Reading a minibinder interface one variant at a time

A tyrosine on a loop of the target was the landmark of this binding site, offering both an aromatic face and a hydroxyl group. Beside it lay strands and loops carrying a mix of charged and nonpolar side chains. The target was a DUF2116 family Zn-ribbon domain-containing protein from Mucilaginibacter, possibly just one domain of it, and the binder was a helical minibinder of 93 residues.

Target sequence: MEEKTCLNCGEPVGPGRRDKKYCSEPCKTEYNNRQKEQKTPVAETRVPPFIGEINQILTANWKVLKDCLGTKDTCRMRVRDLSGRGFNFKYFTSERLNEYNDDVYYFCYDMGYKFVTINDEQKVVIVQNEQMVRLTGPAFQAAEADRLG

Starting binder: SDARAMRDFRMDLELEMLEFFADDDDDFDESEVREFFRQLSEKLDKFEARFKNNERLRRFADRFRRYFRRAFREYKRSGDREELYEILKRFLS

In silico complex, binder last:
């Protein structure tokens, strides 16, 4: 004979609807609270909050650069205009040094920027390059070799 | 590897091209375009010198030089900045 038992305490649920799950309101509340705790699993390493904050900054930077670029292949923006849009120059995911002229492009994912000075004003050149976020593997490397040959 | 080096060099050329064409408000004069091509040709010479005896790189370098000469010749005829950009973009794509 199967007993209807409380999901929280294991005691009989008692009379009621066939779908009654808890013997009492306190048990329902306690069970739901315990399930919320279990939905946040205990991992061996917890991710500290600053990682999420930096990821949000990088995402916001990407959006600013993408909005500035629009549908163009490239554009120039004043550094002060980027700052006014909330761009954070401290955080980027990568940099690319051009060994032939010492130019440096900084990338927030696939959105890149390079500092330039034009008529004594600091600006950036904005670009997008999917290669900066492309995952590499044998199929990708083979396709690149074929295209270059 | 040689394939990686070619990919990296191609990306650098692409970024330099994008920077050269990023000026929305100014037309190039012919001397600016000539200097740009001279700088690219110099970089190609240095790249080719680093990877001697690679036939794939030699063919790439030969194609690049022919394509740039054609593009510059057409620019001298037309003065069309957007045509020049599209010719170079097509080669690098």
């Amino acid at each position: 004979m199967e007993e209807k038992t409380c999901l929280n305490c294991g005691e009989p649920v008692g009379p009621g609807r066939r779908d009654k799950k808890y013997c009492s309101e306190p048990c329902k509340t306690e069970y739901n609270n315990r399930q919320k705790e279990q939905k946040t699993p205990v991992a061996e390493t917890r991710v500290p909050p600053f990682i999420g904050e930096i990821n949000q900054i990088l995402t916001a930077n990407w959006k600013v650069l993408k909005d500035c670029l629009g549908t163009k292949d490239t554009c120039r923006m004043r550094v002060r205009d980027l700052s006014g849009r909330g761009f954070n120059f401290k955080y980027f995911t990568s940099e690319r040094l051009n060994e032939y002229n010492d130019d440096v492009y900084y990338f927030c994912y696939d959105m890149g920027y390079k500092f330039v000075t034009i008529n004594d004003e600091q600006k950036v050149v904005i670009v997008q390059n999917e290669q900066m976020v492309r995952l590499t593997g044998p199929a990708f490397q083979a396709a690149e070799a074929d295209r270059l040959g | 590897s040689d394939a990686r080096a070619m990919r990296d060099f191609r990306m650098d050329l692409e970024l330099e091209m994008l920077e050269f064409f990023a000026d929305d408000d100014d037309d190039f004069d012919e001397s600016e375009v000539r200097e740009f091509f001279r700088q690219l040709s110099e970089k190609l010479d240095k790249f080719e010198a680093r990877f001697k005896n690679n036939e794939r790189l030699r063919r790439f370098a030969d194609r690049f030089r022919r394509y740039f000469r054609r593009a510059f010749r057409e620019y001298k005829r037309s003065g069309d900045r957007e045509e020049l950009y599209e010719i170079l973009k097509r080669f690098l794509s």

Every structure and binding outcome here is a prediction from a modeled interface, not a measurement. Each variant was built on and compared with the template, meaning the best design up to that point. Substituted residues always belong to the binder, and the partners they touch belong to the target.

The first variant was Met11Leu, in helix 1, where methionine lay against the target's Arg96, Asn129, Gln131 and Met132. Its predicted engagement was comparable to the template's, so it was not kept. Leucine reached only Arg96 and Asn129, but the binder's Glu14 gained a hydrogen bond to Asn129, perhaps compensating.

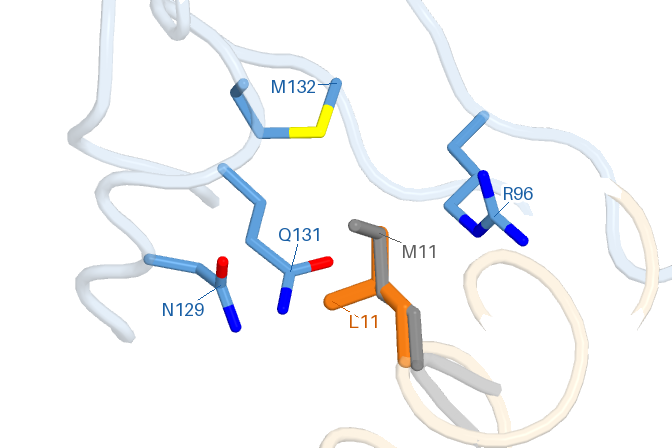
Met11Leu near Arg96, Asn129, Gln131 and Met132, with the old side chain gray, the new one orange and target residues blue. In every panel, a dashed line is a polar contact in that particular model; the text goes by what most predictions agree on, which may be fewer bonds.

Leu15Ala/Phe21Trp changed a helix 1 leucine resting on Tyr105 and Val127, and a phenylalanine that grazed Thr74. The pair was a large predicted downgrade and was dropped. The binder could not be placed reliably. Alanine may have left a hollow, or tryptophan may have crowded its neighbors.

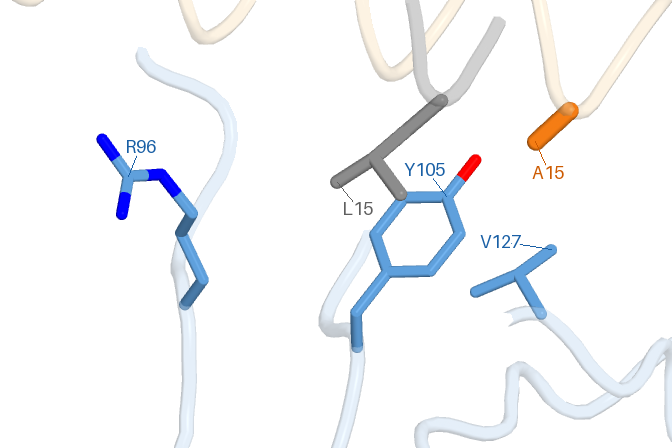
Leu15Ala with the target's Arg96, Tyr105 and Val127.

Asp8Ser replaced a helix 1 aspartate that held Arg96 through a salt bridge and a backbone hydrogen bond. This binder was predicted to bind more strongly and became the template. Serine kept the backbone bond and exchanged the salt bridge for a hydrogen bond. With the binder's Asp12 already pairing with Arg96, a small neutral partner may have fitted better than another acid.

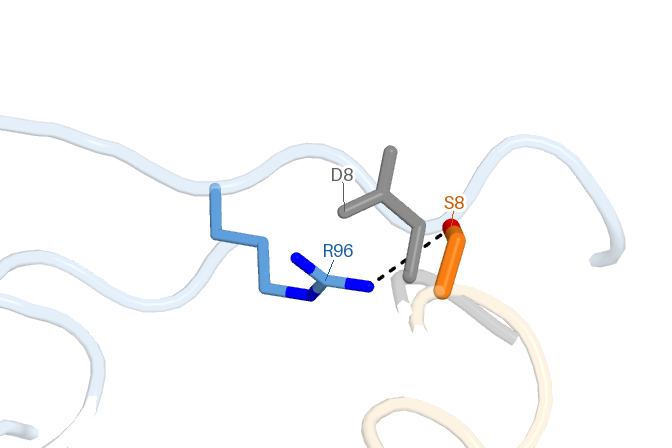
Asp8Ser beside the target's Arg96.

Asp24Gln/Arg56Lys/Tyr85Ala came next. Loop residue Asp24 touched Arg76 and paired with Lys123, Arg56 in helix 3 had no lasting partner, and Tyr85 in helix 4 leaned on and hydrogen-bonded to Asp73. Carrying these, the binder was expected to bind far worse, and the template stayed. No dependable pose emerged. Losing either the Lys123 or the Asp73 interaction could have been responsible.

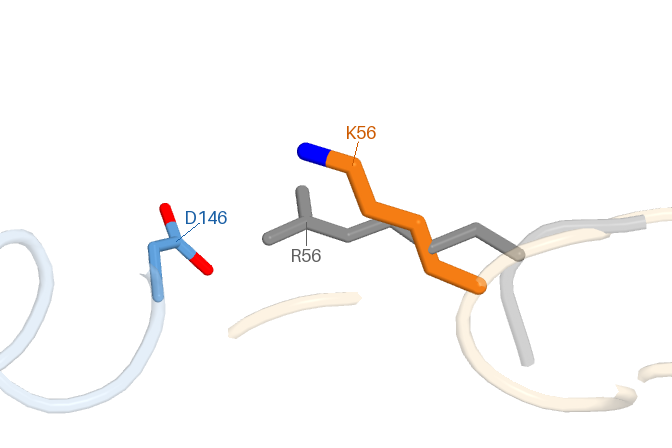
Arg56Lys near the target's Asp146, with the variant overlaid on the earlier pose.

Asp23Gly/Glu48Lys/Phe51Tyr altered two loop positions and, at 48, helix 2, none in regular contact with the target. Predicted binding rose, and all three were carried forward. Gly23 only brushed Arg76, Tyr51 brushed the landmark Tyr100, and Lys48 found no partner, while the binder's Glu19 and Asp24 lost contacts with Arg76. These contacts did not explain the gain.

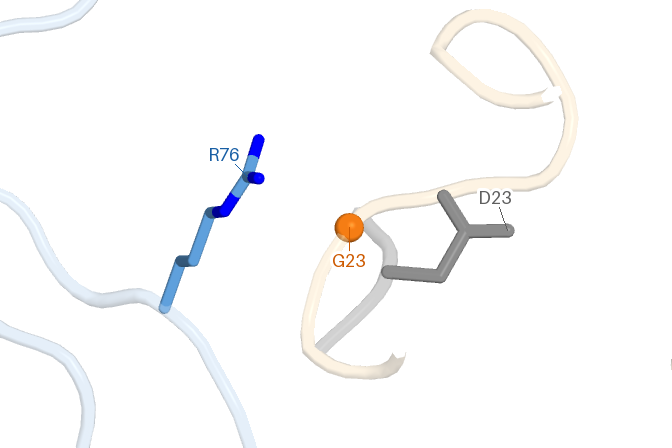
Asp23Gly near the target's Arg76.

Met11Gln/Glu16Asn changed a methionine now lying against Arg96 and Gln131, and a helix 1 glutamate hydrogen-bonded to Asn98. With both in place, modeled binding was weaker, and they were set aside. Gln11 hydrogen-bonded to Arg96 but left Gln131, and the shorter Asn16 merely grazed Asn98 and Asp103. The cost could have come from less nonpolar packing at 11 or less reach at 16.

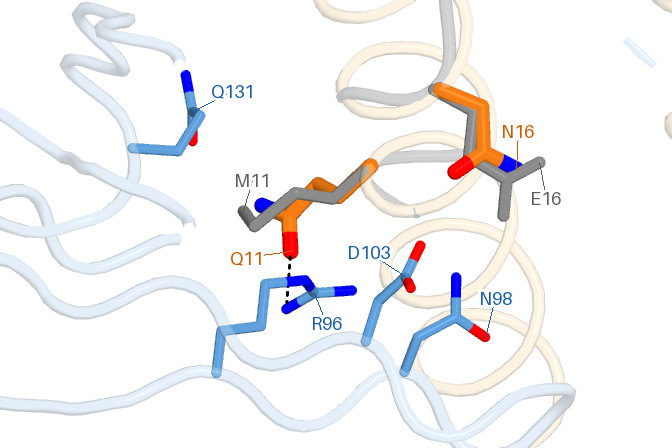
Met11Gln/Glu16Asn with the target's Arg96, Asn98, Asp103 and Gln131, the old binder overlaid on the new pose.

In Leu15Ile/Gly23Asn/Arg50Tyr, the old leucine sat against Tyr105, the glycine skimmed Arg76, and the helix 2 arginine paired with Glu99 while resting on Tyr100. Predicted engagement was greatly reduced, and the variant was discarded. With no trustworthy pose, the cause stayed open, though isoleucine branches close to the backbone and may have fitted poorly where leucine had been.

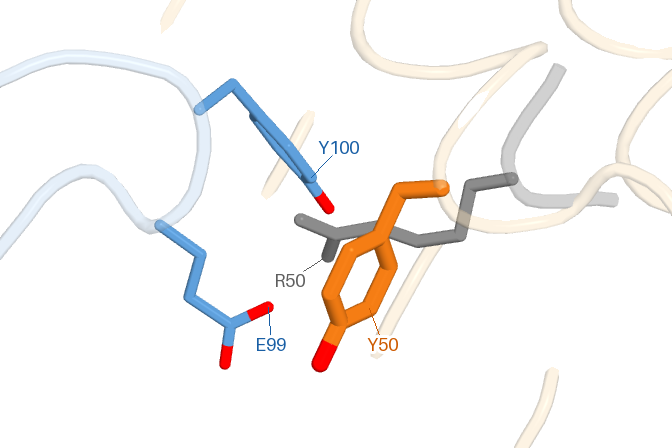
Arg50Tyr with the target's Glu99 and Tyr100.

Met11Leu was then tried on the current template, whose methionine touched Arg96 and Gln131. It was a neutral substitution for predicted binding and was not adopted. Leucine retained only Arg96, suggesting that the reach to Gln131 mattered little.

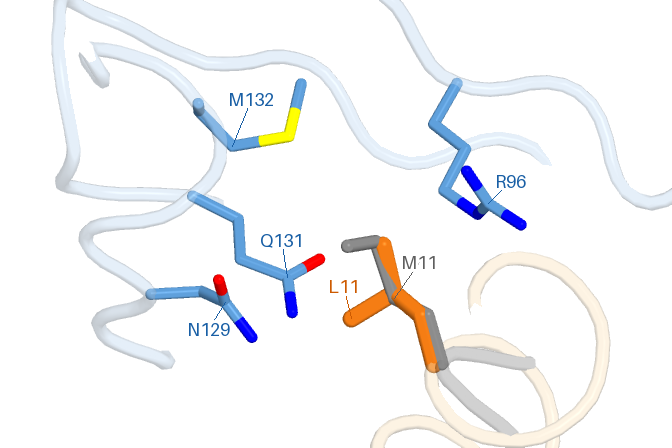
Met11Leu among the target's Arg96, Asn129, Gln131 and Met132.

Lys43Val replaced a helix 2 lysine that only skimmed Asn98, Tyr100 and Asn101. This binder was computed to bind more strongly and became the template. Valine settled against Tyr100. In the binder's helix 1, Met11 regained Asn129 and Leu15 regained Val127, although Glu16 lost its bond to Asn98. A compact nonpolar group probably suited the aromatic ring better than a flexible, charged chain.

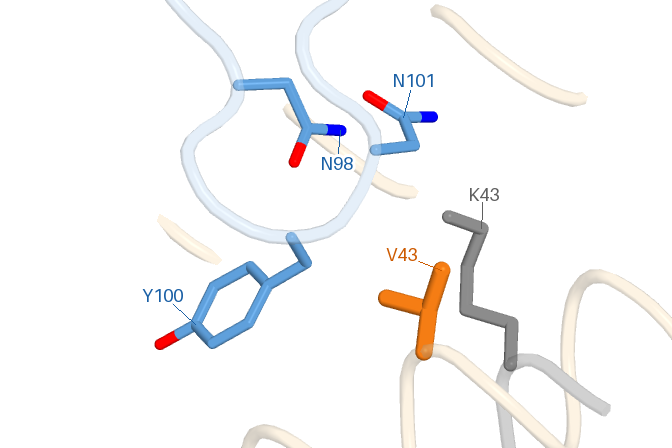
Lys43Val with the target's Asn98, Tyr100 and Asn101.

Asp25Glu lengthened a loop residue with no consistent partner. Carrying it, the binder was predicted to bind like the template, which was retained. Glutamate kept the charge and also stayed clear of the target. The binder's Arg50 lost a hydrogen bond to Tyr100 at no apparent cost.

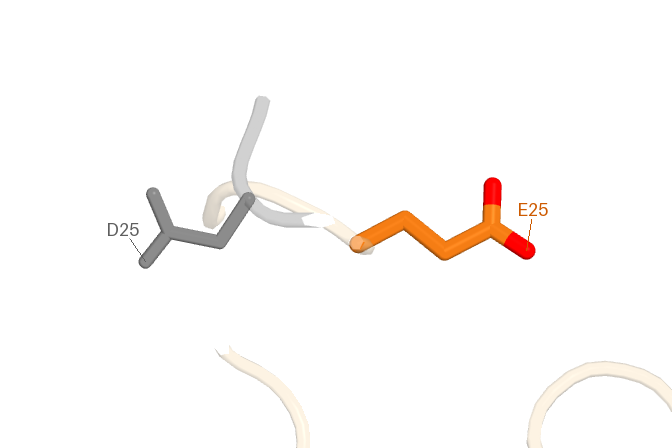
Asp25Glu, with the old binder overlaid on the new pose and no target residue close enough to draw.

Ala22Lys/Tyr85Asp changed a helix 1 alanine nestled against Thr74, Cys75 and Val125, and the tyrosine bonded to Asp73. Predicted binding dropped sharply, and neither was kept. Lys22 touched Asp73 instead, Asp85 lost touch with the target, and the binder's Leu18 came away from Asp73 and Thr74. Lysine was probably too large for the alanine's niche, and the new aspartate may have repelled Asp73.

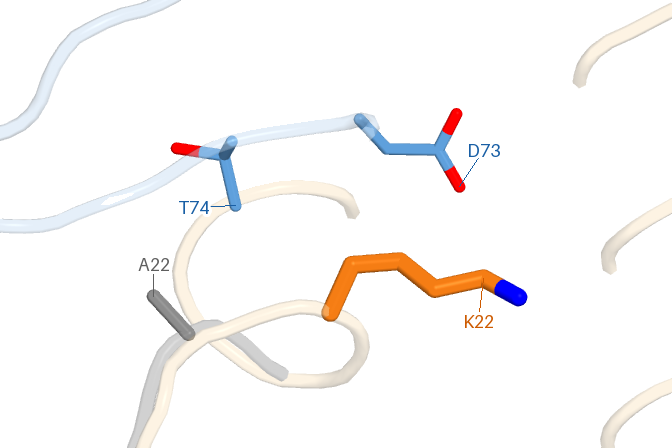
Ala22Lys with the target's Asp73 and Thr74, the old binder overlaid on the new pose.

Glu19Lys/Arg56Phe reversed the charge of a helix 1 glutamate that paired with Lys114, touched Val125 and sat near the like-charged Asp103. It also replaced an arginine grazing Gly149. With these in place, modeled binding was far weaker, and the template stood. Lys19 paired with Asp103 but still lay against Lys114, Phe56 had no partner, and the binder's Leu15 lost Val127. The new salt bridge may have been poor compensation for putting two positive charges together.

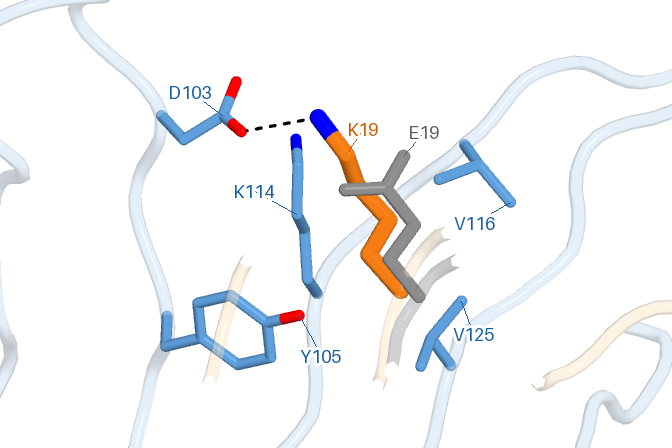
Glu19Lys among the target's Asp103, Tyr105, Lys114, Val116 and Val125.

Asp12Asn neutralized a helix 1 aspartate that paired with Arg96 and touched Asn98. Predicted engagement was comparable, so the aspartate stayed. Asparagine hydrogen-bonded to both residues, which suggested that polar contact could stand in for charge here.

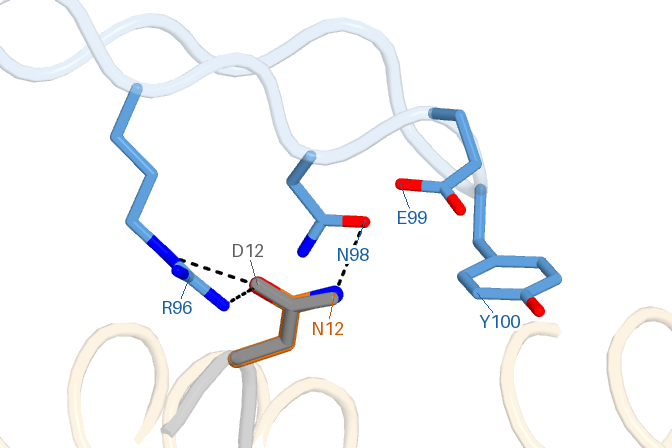
Asp12Asn with the target's Arg96, Asn98, Glu99 and Tyr100.

Phe21Leu/Asp25Thr changed the phenylalanine grazing Thr74 and the unpartnered loop aspartate. It was a predicted downgrade and was dropped. Leu21 sat more firmly on Thr74 and Thr25 stayed free, but the binder lost the backbone bond from Leu18 to Thr74, the bond from Tyr85 to Asp73 and the contact of Glu19 with Val125. Those losses plausibly outweighed the local gain.

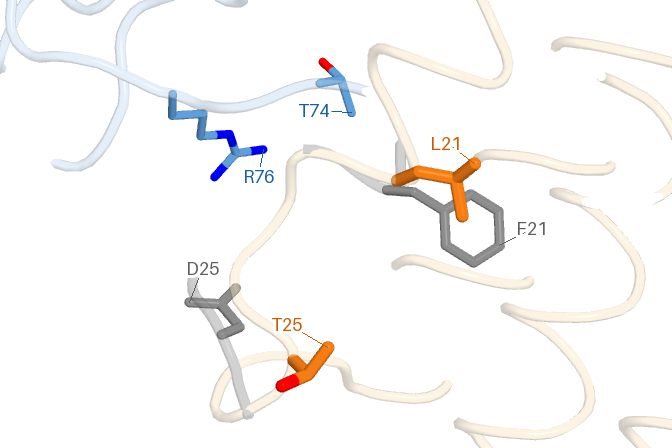
Phe21Leu/Asp25Thr near the target's Thr74 and Arg76.

Glu16Met/Asp25Glu changed a glutamate that by now only brushed Asn101, along with the same loop aspartate. This binder was predicted to bind more strongly and became the template. Met16 lightly touched Asn98, Asn101 and Asp103, while Glu25 remained free. Since Asp25Glu alone had been neutral, methionine was the likelier contributor, though such faint contacts left the reason unclear.

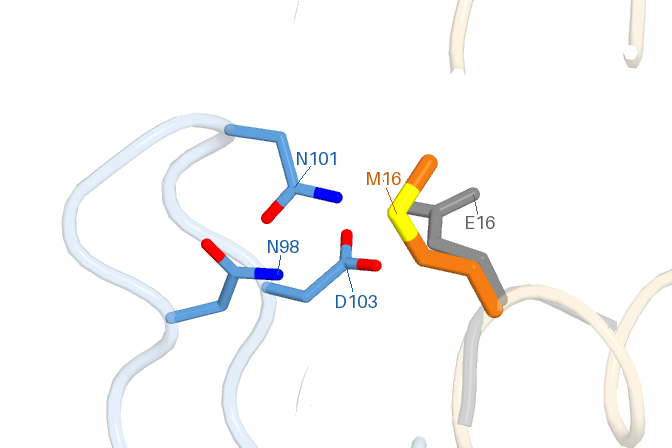
Glu16Met with the target's Asn98, Asn101 and Asp103.

Arg4Glu/Leu18Asn altered two helix 1 residues, an arginine without a partner and a leucine that lay against Asp73, Thr74 and Val127 and made a backbone hydrogen bond with Thr74. Carrying them, the binder was expected to bind worse, and they were not kept. Glu4 stayed free. Asn18 preserved the backbone bond but lost Asp73, and the binder's Met11 lost Gln131. A polar amide was probably a poorer neighbor for Val127.

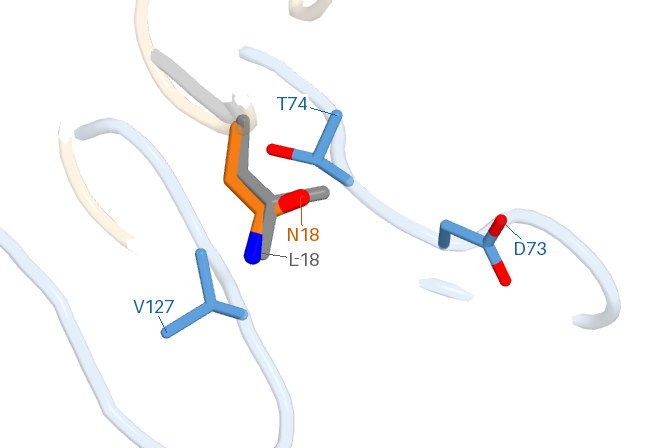
Leu18Asn with the target's Asp73, Thr74 and Val127.

Leu15Ile/Ala22Tyr/Val43Ala changed the leucine on Tyr105 and Val127, the alanine against Thr74, Cys75 and Val125, and the valine on Tyr100. Predicted binding fell steeply, and the template was retained. The pose shifted: Ile15 kept only Tyr105, Tyr22 met Asp73 instead, and Ala43 hardly reached Tyr100. The binder's Leu18 also left Thr74, as it had in the Lys22 variant, suggesting that bulk at 22 pried this end away.

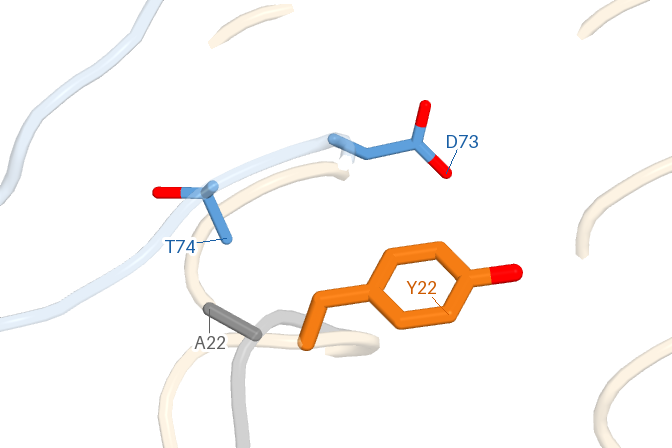
Ala22Tyr with the target's Asp73 and Thr74, the old binder overlaid on the new pose.

Arg4Pro/Val43Tyr/Arg50Ser replaced the unpartnered arginine, the valine on Tyr100, and the arginine that paired with Glu99 and hydrogen-bonded to Tyr100. With these in place, modeled binding was about the same, so the template stayed. Pro4 had no partner, Tyr43 rested on Tyr100, and Ser50 still bonded to that tyrosine but gave up Glu99. Keeping Tyr100 covered may have mattered more than the salt bridge, though opposing effects could have canceled.

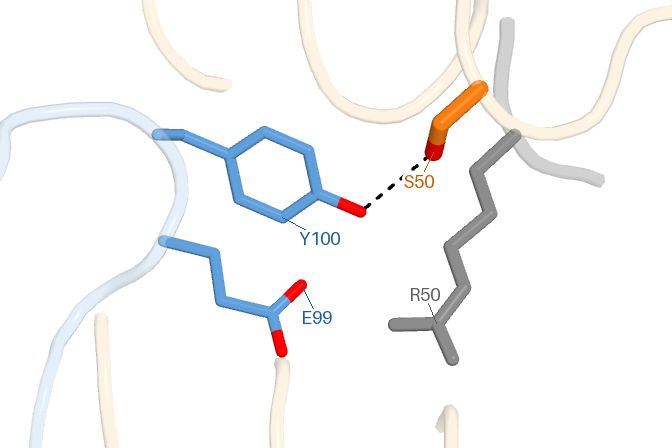
Arg50Ser with the target's Glu99 and Tyr100.

The best design overall carried Asp8Ser/Glu16Met/Asp23Gly/Asp25Glu/Lys43Val/Glu48Lys/Phe51Tyr. It was predicted to bind far better than the starting design, with a confidently modeled interface.

Final binder: SDARAMRSFRMDLELMMLEFFAGDEDDFDESEVREFFRQLSEVLDKFKARYKNNERLRRFADRFRRYFRRAFREYKRSGDREELYEILKRFLS

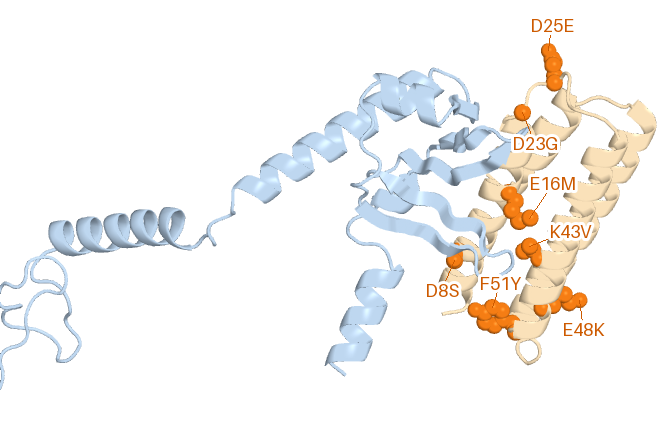
The final complex, with the target pale blue, the binder pale orange and side chains differing from the start as orange spheres.

The predictions favored a binder that laid helix 1 along the target's strands and held a loop on either side. At the target's Arg96 they favored serine at binder position 8, methionine or leucine at 11, and aspartate or asparagine at 12. Farther along, the favored binder had leucines at 15 and 18 against Tyr105, Val127 and Thr74, methionine at 16, glutamate at 19 for Lys114, and a small alanine at 22. The target's Tyr100 was best surrounded by the binder's Phe9, Lys46 and Phe47, an uncharged packing residue such as valine at 43, and a hydrogen-bonding residue at 50. The target's Asp73 was held by the binder's Tyr85 and Lys89.

The predictions argued against bulk at 22, a positive charge at 19, a polar residue at 18, and replacing Leu15 or Tyr85. Each of those warnings came from variants with several substitutions, so they are less certain than the gains predicted for serine at 8 and valine at 43, which were each tested alone.